A methionine on a helix of the target, the IS66 family insertion sequence element accessory protein TnpB, offers a flexible, oily side chain for a binder to wrap around. Our binder is a 68-residue minibinder.

Target sequence: MILSSAIRAYVYAEAVDMRKSIDALGQIVAMSMGLNPLSGHVFVFIARRRDKAKLLVWDRHGFWVLYKRLERGRFADPARLAGNGIAMSELVAWLDGIDLSRVKRLPAVTASMVA

Starting binder: QDLPSKVKYKTEEQVERAAEAAELFMNYLIKNGRADDEDGLTLAQLKRQQRRYRRFPRRNLRRLRRQQ

The predicted pose of the binder on its target:
């Protein structure tokens, strides 16, 4: 449970061409987001029309790309989600079309508060 | 190419984090490259990008130090 909650989803604030390669998406993670694409965290890229999303995930053996196309509607604006990452439960909700700006979260406990 | 064309770092810490991340990832790609794969880059492209990423931090640090 605790180890699975350590995995975060990081949403890239700018739109991305869905034709970008795994290598190109990984380079965005490194150069633009300053994060490690091999970390095991989930990195989320959204098309300009916000009708498509690619999730880049490293699993020790390789890269996965999870690709979702909405047949109707749009994902919420990624700029609101960019930053320190979101929990995996929040990512799943967002991918289901839930507006995270209206969802109340339990307080996070930091290492300084627990140590 | 695949280099983020508009990355504008605001702090030296951001430059250093991006440089470290890029170095690690470019070394991984060069060692494990998939040049003949539709999802990969050629070795020549990767090495060109690696050289650019190695120069990028120095250029940005000079700019930030001049302005701050």
């Amino acid at each position: 449970m605790i180890l699975s909650s350590a995995i975060r989803a990081y949403v890239y604030a700018e739109a991305v061409d869905m034709r970008k390669s795994i290598d190109a998406l990984g380079q965005i993670v490194a150069m633009s987001m300053g994060l490690n694409p091999l970390s095991g965290h989930v990195f989320v890229f959204i098309a300009r029309r916000r009708d498509k999303a690619k999730l880049l995930v490293w699993d020790r053996h390789g890269f996965w790309v999870l690709y979702k196309r909405l047949e109707r509607g749009r994902f919420a604006d990624p700029a609101r989600l960019a930053g320190n990452g979101i929990a995996m439960s929040e990512l799943v909700a967002w991918l289901d079309g839930i507006d995270l700006s209206r969802v109340k979260r339990l307080p996070a406990v930091t290492a300084s508060m627990v140590a | 190419q695949d280099l983020p064309s508009k990355v504008k770092y605001k702090t030296e810490e951001q430059v250093e984090r991006a440089a470290e991340a890029a170095e690690l990832f470019m070394n991984y790609l060069i060692k494990n490259g998939r040049a003949d794969d539709e999802d990969g880059l050629t070795l020549a492209q990767l090495k060109r990008q690696q050289r650019r990423y190695r120069r990028f931090p120095r250029r940005n640090l000079r700019r930030l130090r001049r302005q701050q």

Nothing here is measured: all structures and binding effects are computational predictions.

The methionine is target M31, initially surrounded by binder P4, A18, A22, Y53 and F56. The binder's first helix also reaches a hydrophobic patch formed by target P37, L38, W58 and F63, and passes the polar target residues D23 and Q27. Each candidate is built on the best design so far, the current lead, and compared with it.

## Candidate 1: F25M and Y28W

We begin with F25M and Y28W, and the result is a far looser predicted binder than the current lead. Both sit on the binder's first helix, where F25 rests against target G26, Q27, P37, L38 and F63, and Y28 against target L38 and W58. The candidate has no reliable pose. Both replacements are hydrophobic, so shape may matter, though neither edit is isolated.

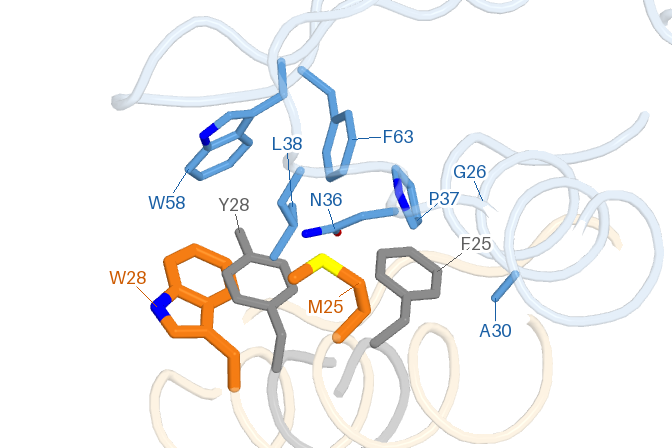
F25M and Y28W overlaid on the earlier pose near target P37, L38, W58 and F63, with old side chains gray, new ones orange and target residues blue. In every panel, a dashed line is a polar contact in that particular model; the description keeps to bonds found in a majority of the models.

## Candidate 2: Y28I and Q49N

With Y28I and Q49N, the binder is expected to bind much more weakly, and its placement is uncertain. Isoleucine offers target L38 and W58 no ring, while asparagine, on the second helix, may be too short to keep Q49's hydrogen bond to target Q27. Either could be responsible.

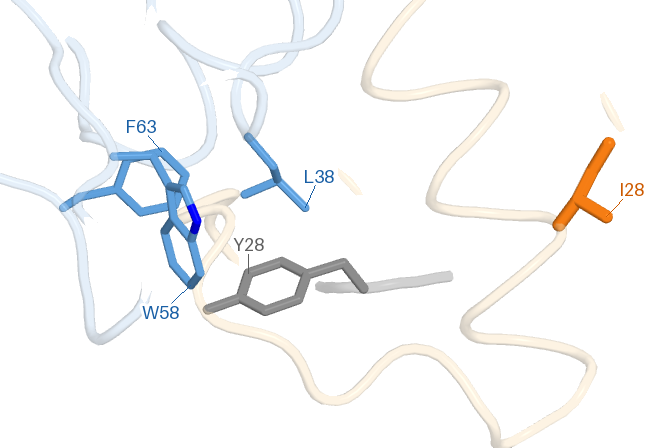
Y28I overlaid on the earlier pose, beside target L38, W58 and F63.

## Candidate 3: F25M and Y53L

Introducing F25M and Y53L severely impairs predicted binding. In the current lead, Y53 on the second helix hydrogen-bonds to target Q27 and lies against it and target M31. Leucine cannot make that bond, and F25's ring is gone too. With no dependable pose, we cannot apportion the loss.

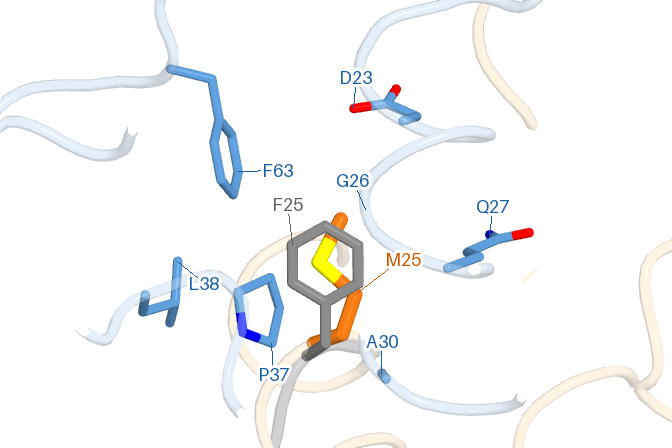
F25M among target G26, Q27, P37, L38 and F63.

## Candidate 4: A18F

Next comes A18F, which yields a looser predicted binder. A18, on the first helix, touches target M31 with just a methyl group. A phenyl ring plausibly crowds that spot, although the modelled complex is too uncertain to show it.

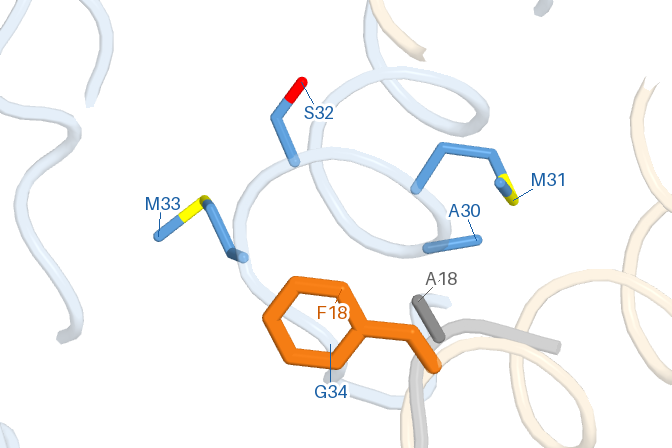
A18F near target A30, M31 and G34.

## Candidate 5: A18M

With A18M, the binder is predicted to bind more weakly, again without a trustworthy pose. Methionine bends more readily than phenylalanine, so the shared decline suggests limited room beside target M31.

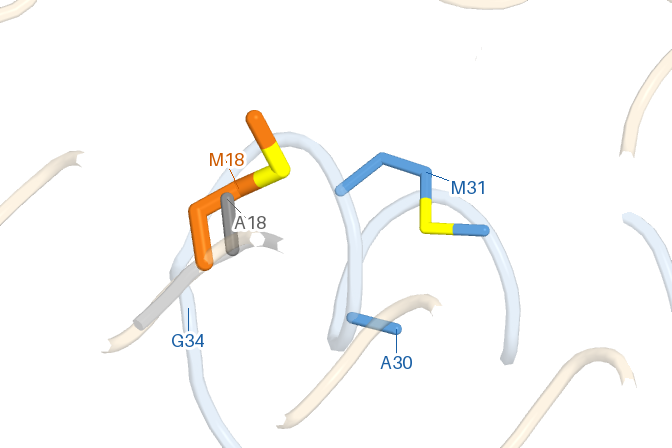
A18M beside target A30, M31 and G34.

## Candidate 6: F25D and L29Y

Together, F25D and L29Y sharply reduce predicted binding, and no clear binding mode emerges. Aspartate brings charge to F25's largely nonpolar seat, where shedding water would be costly. One helical turn along, tyrosine replaces a leucine that leans on target D23. Their effects cannot be separated.

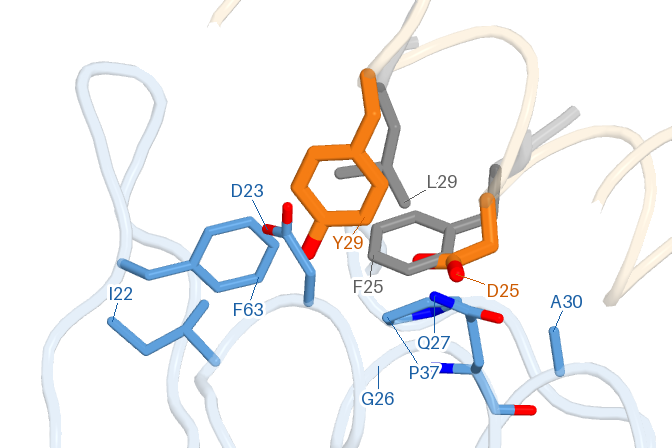
F25D and L29Y overlaid on the earlier pose, near target D23, Q27, P37 and F63.

## Candidate 7: Y28D

Y28D is evaluated alone and gives a far looser predicted binder, with no settled pose. This isolates position 28. A short, charged side chain presumably cannot cover target L38 and W58 as the tyrosine ring does.

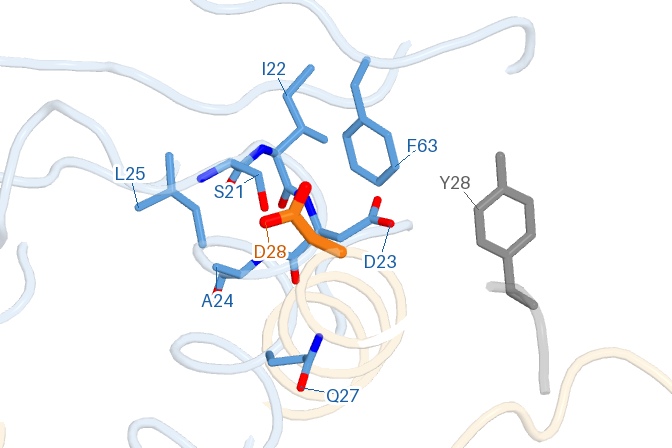
Y28D overlaid on the earlier pose, with target I22, D23 and F63 among the residues drawn.

## Candidate 8: L29Y and Y53K

Carrying L29Y and Y53K, the binder is computed to bind much more weakly. Tyrosine adds bulk by target D23, and lysine trades the ring against target Q27 and M31 for a flexible, charged chain. The docking is too doubtful to tell which matters more.

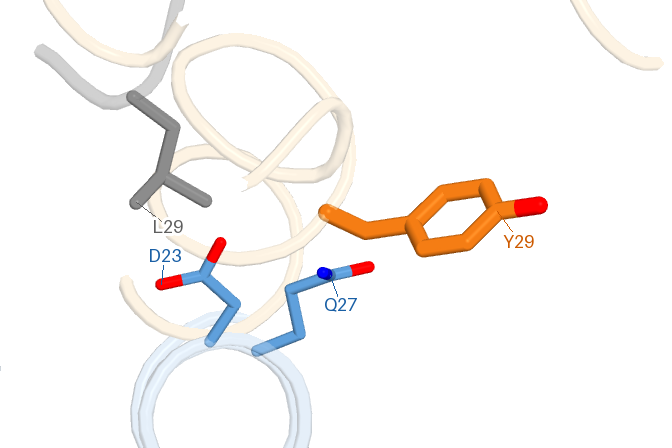
L29Y overlaid on the earlier pose, beside target D23 and Q27.

## Candidate 9: Y9I

Introducing Y9I greatly impairs predicted binding and leaves the pose unresolved. Y9, in the loop before the first helix, hydrogen-bonds to the backbone of target M31. Isoleucine has neither the hydroxyl nor the reach, so an anchor is probably lost.

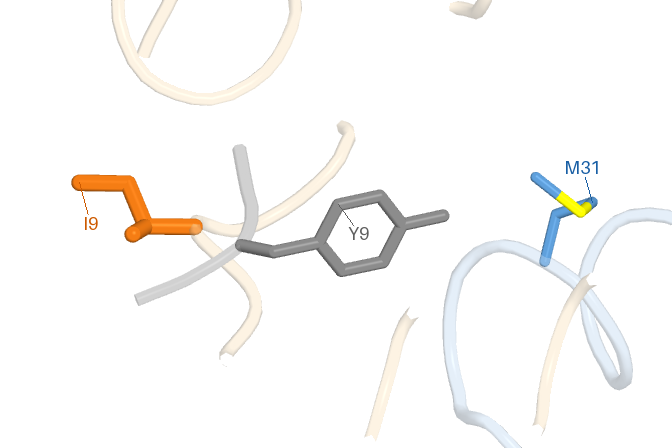
Y9I overlaid on the earlier pose, next to target M31.

## Candidate 10: L29R and D39E

Now L29R and D39E are evaluated, and the result is a tighter predicted binder. Arginine keeps leucine's contact with target D23 and adds a salt bridge, pairing opposite charges. In the binder's loop, D39 only grazes target S21, I22 and D23, whereas the longer E39 settles against target S21.

Either edit may contribute. The gain comes even though binder M26 loses contact with target Q27 and binder D37 now lies near the like-charged target D23. Both edits carry forward into the new lead.

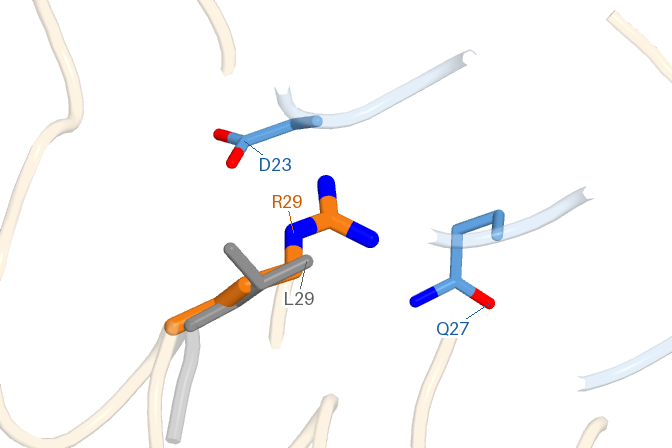
L29R beside target D23 and Q27.

## Candidate 11: Y53F

With Y53F, the binder is expected to bind more weakly than the current lead. In that lead, Y53 simply rests on target Q27. F53 also reaches target M31, and binder R29 gains a hydrogen bond to target Q27. However, binder L3 leaves target I28 and binder A18 leaves target M31, losses that may outweigh the gains.

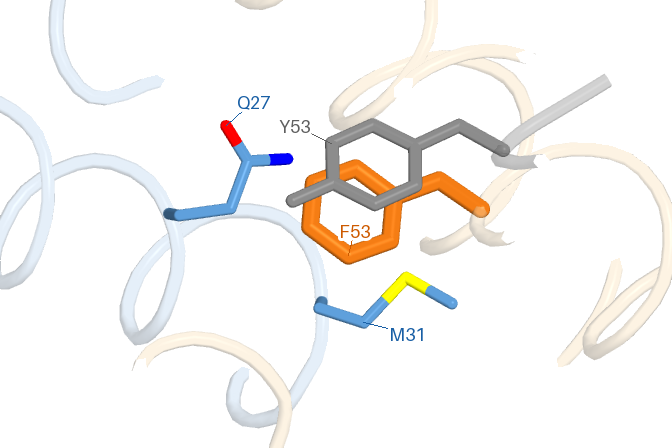
Y53F next to target Q27 and M31.

## Candidate 12: R29Q

Introducing R29Q impairs predicted binding. Glutamine hydrogen-bonds to target Q27 and the backbone of target D23, but cannot form arginine's salt bridge. The pose shifts: binder E39 gains hydrogen bonds to target I22, while binder L3 and A18 lose their contacts with target I28 and M31. The positive charge appears valuable, though the shift complicates that reading.

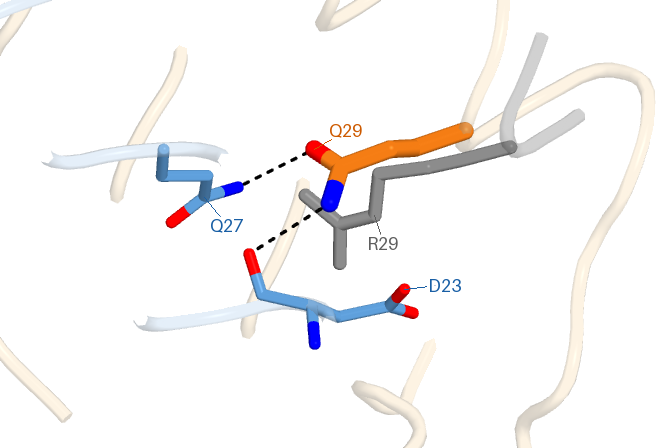
R29Q beside target D23 and Q27.

## Candidate 13: A18I

A18I is under test here, and it makes a far looser predicted binder with no credible pose. Isoleucine branches close to the backbone, putting bulk where alanine meets target M31. Ring, straight chain and branch all fare worse, consistent with a tight space.

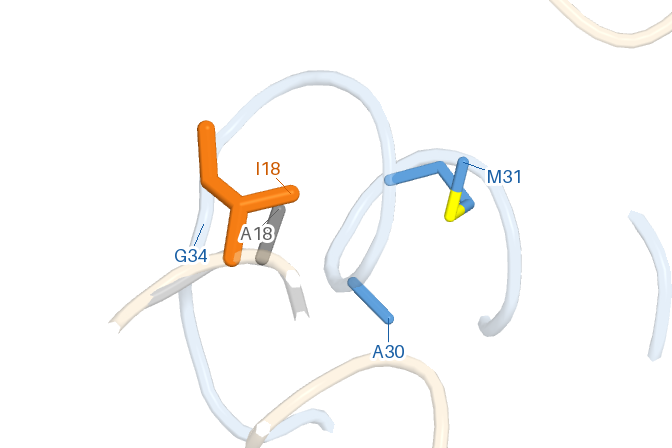
A18I near target A30, M31 and G34.

## Candidate 14: A22T and Y53F

With A22T and Y53F, the binder is predicted to bind much more strongly. T22, on the first helix, keeps alanine's contact with target M31, and F53 touches target M31 as well as Q27. Binder R29 gains a hydrogen bond to target Q27, and binder E38 one to the backbone of target I22.

Y53F alone lowers predicted binding on this same lead, so T22 makes the difference when F53 is present. Perhaps its modest extra bulk completes the fit around the methionine, but A22T is not tested alone. Both edits join the lead.

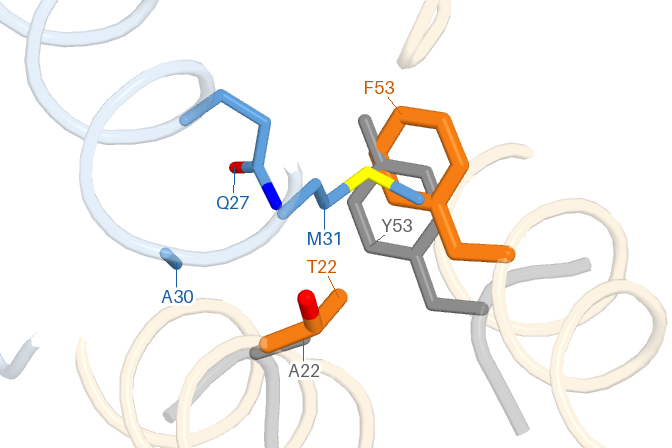
A22T and Y53F around target Q27, A30 and M31.

## Candidate 15: D2S and F25L

Adding D2S and F25L severely impairs predicted binding. Position 2, near the binder's N-terminus, makes no lasting target contact with either side chain. L25 retains F25's contacts with target G26, Q27 and P37 but misses target F63. That lost aromatic contact is the likelier cause, although D2S cannot be excluded.

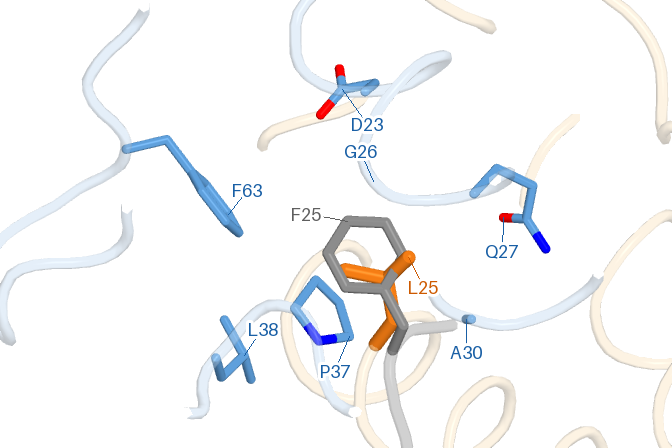
F25L among target G26, Q27, P37 and F63.

## Candidate 16: G33H

The edit evaluated is G33H, and it gives a tighter predicted binder. Neither glycine nor histidine at this position, in the loop after the first helix, holds a steady contact with the target, so the contacts do not explain the gain. The edit is kept.

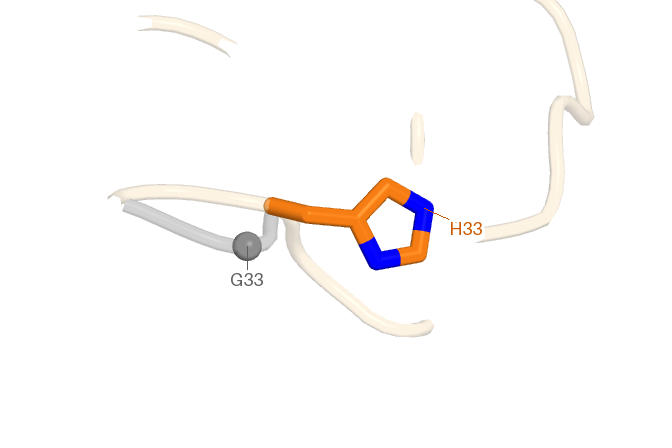
G33H, with no target residue close enough to be drawn.

## What this target wants

The best design overall is candidate 16, carrying A22T, L29R, G33H, D39E and Y53F. Its interface is modelled with confidence, and its predicted binding is far stronger than the starting binder's.

Final binder: QDLPSKVKYKTEEQVERAAEATELFMNYRIKNHRADDEEGLTLAQLKRQQRRFRRFPRRNLRRLRRQQ

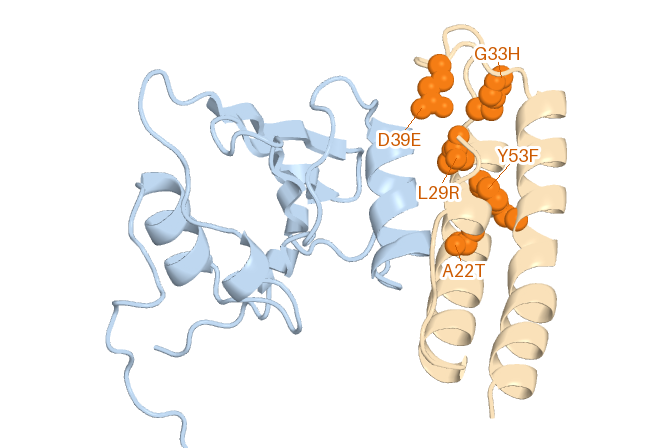
The whole final complex, with the target pale blue, the binder pale orange and side chains that differ from the start as orange spheres.

The predictions favor a close-fitting, mostly nonpolar collar around target M31, built from binder L3, P4, A18, T22, F53 and F56. Position 18 does best as a small alanine, and F53 is favored in partnership with T22. Binder Y9 supplies a hydrogen bond to the target backbone here.

Against the patch of target P37, L38, W58 and F63, the predictions favor the aromatic rings of binder F25 and Y28, though replacements for F25 are only tested alongside other edits. At the polar edge, they favor a long, positive side chain at binder position 29, reaching target D23 and Q27. Binder E38 and E39 meet target S21 and I22 nearby, while H33 helps for reasons unseen.

The predictions argue against enlarging binder A18, swapping Y9 for an aliphatic residue, neutralizing R29, and losing the rings or adding charge at positions 25 and 28.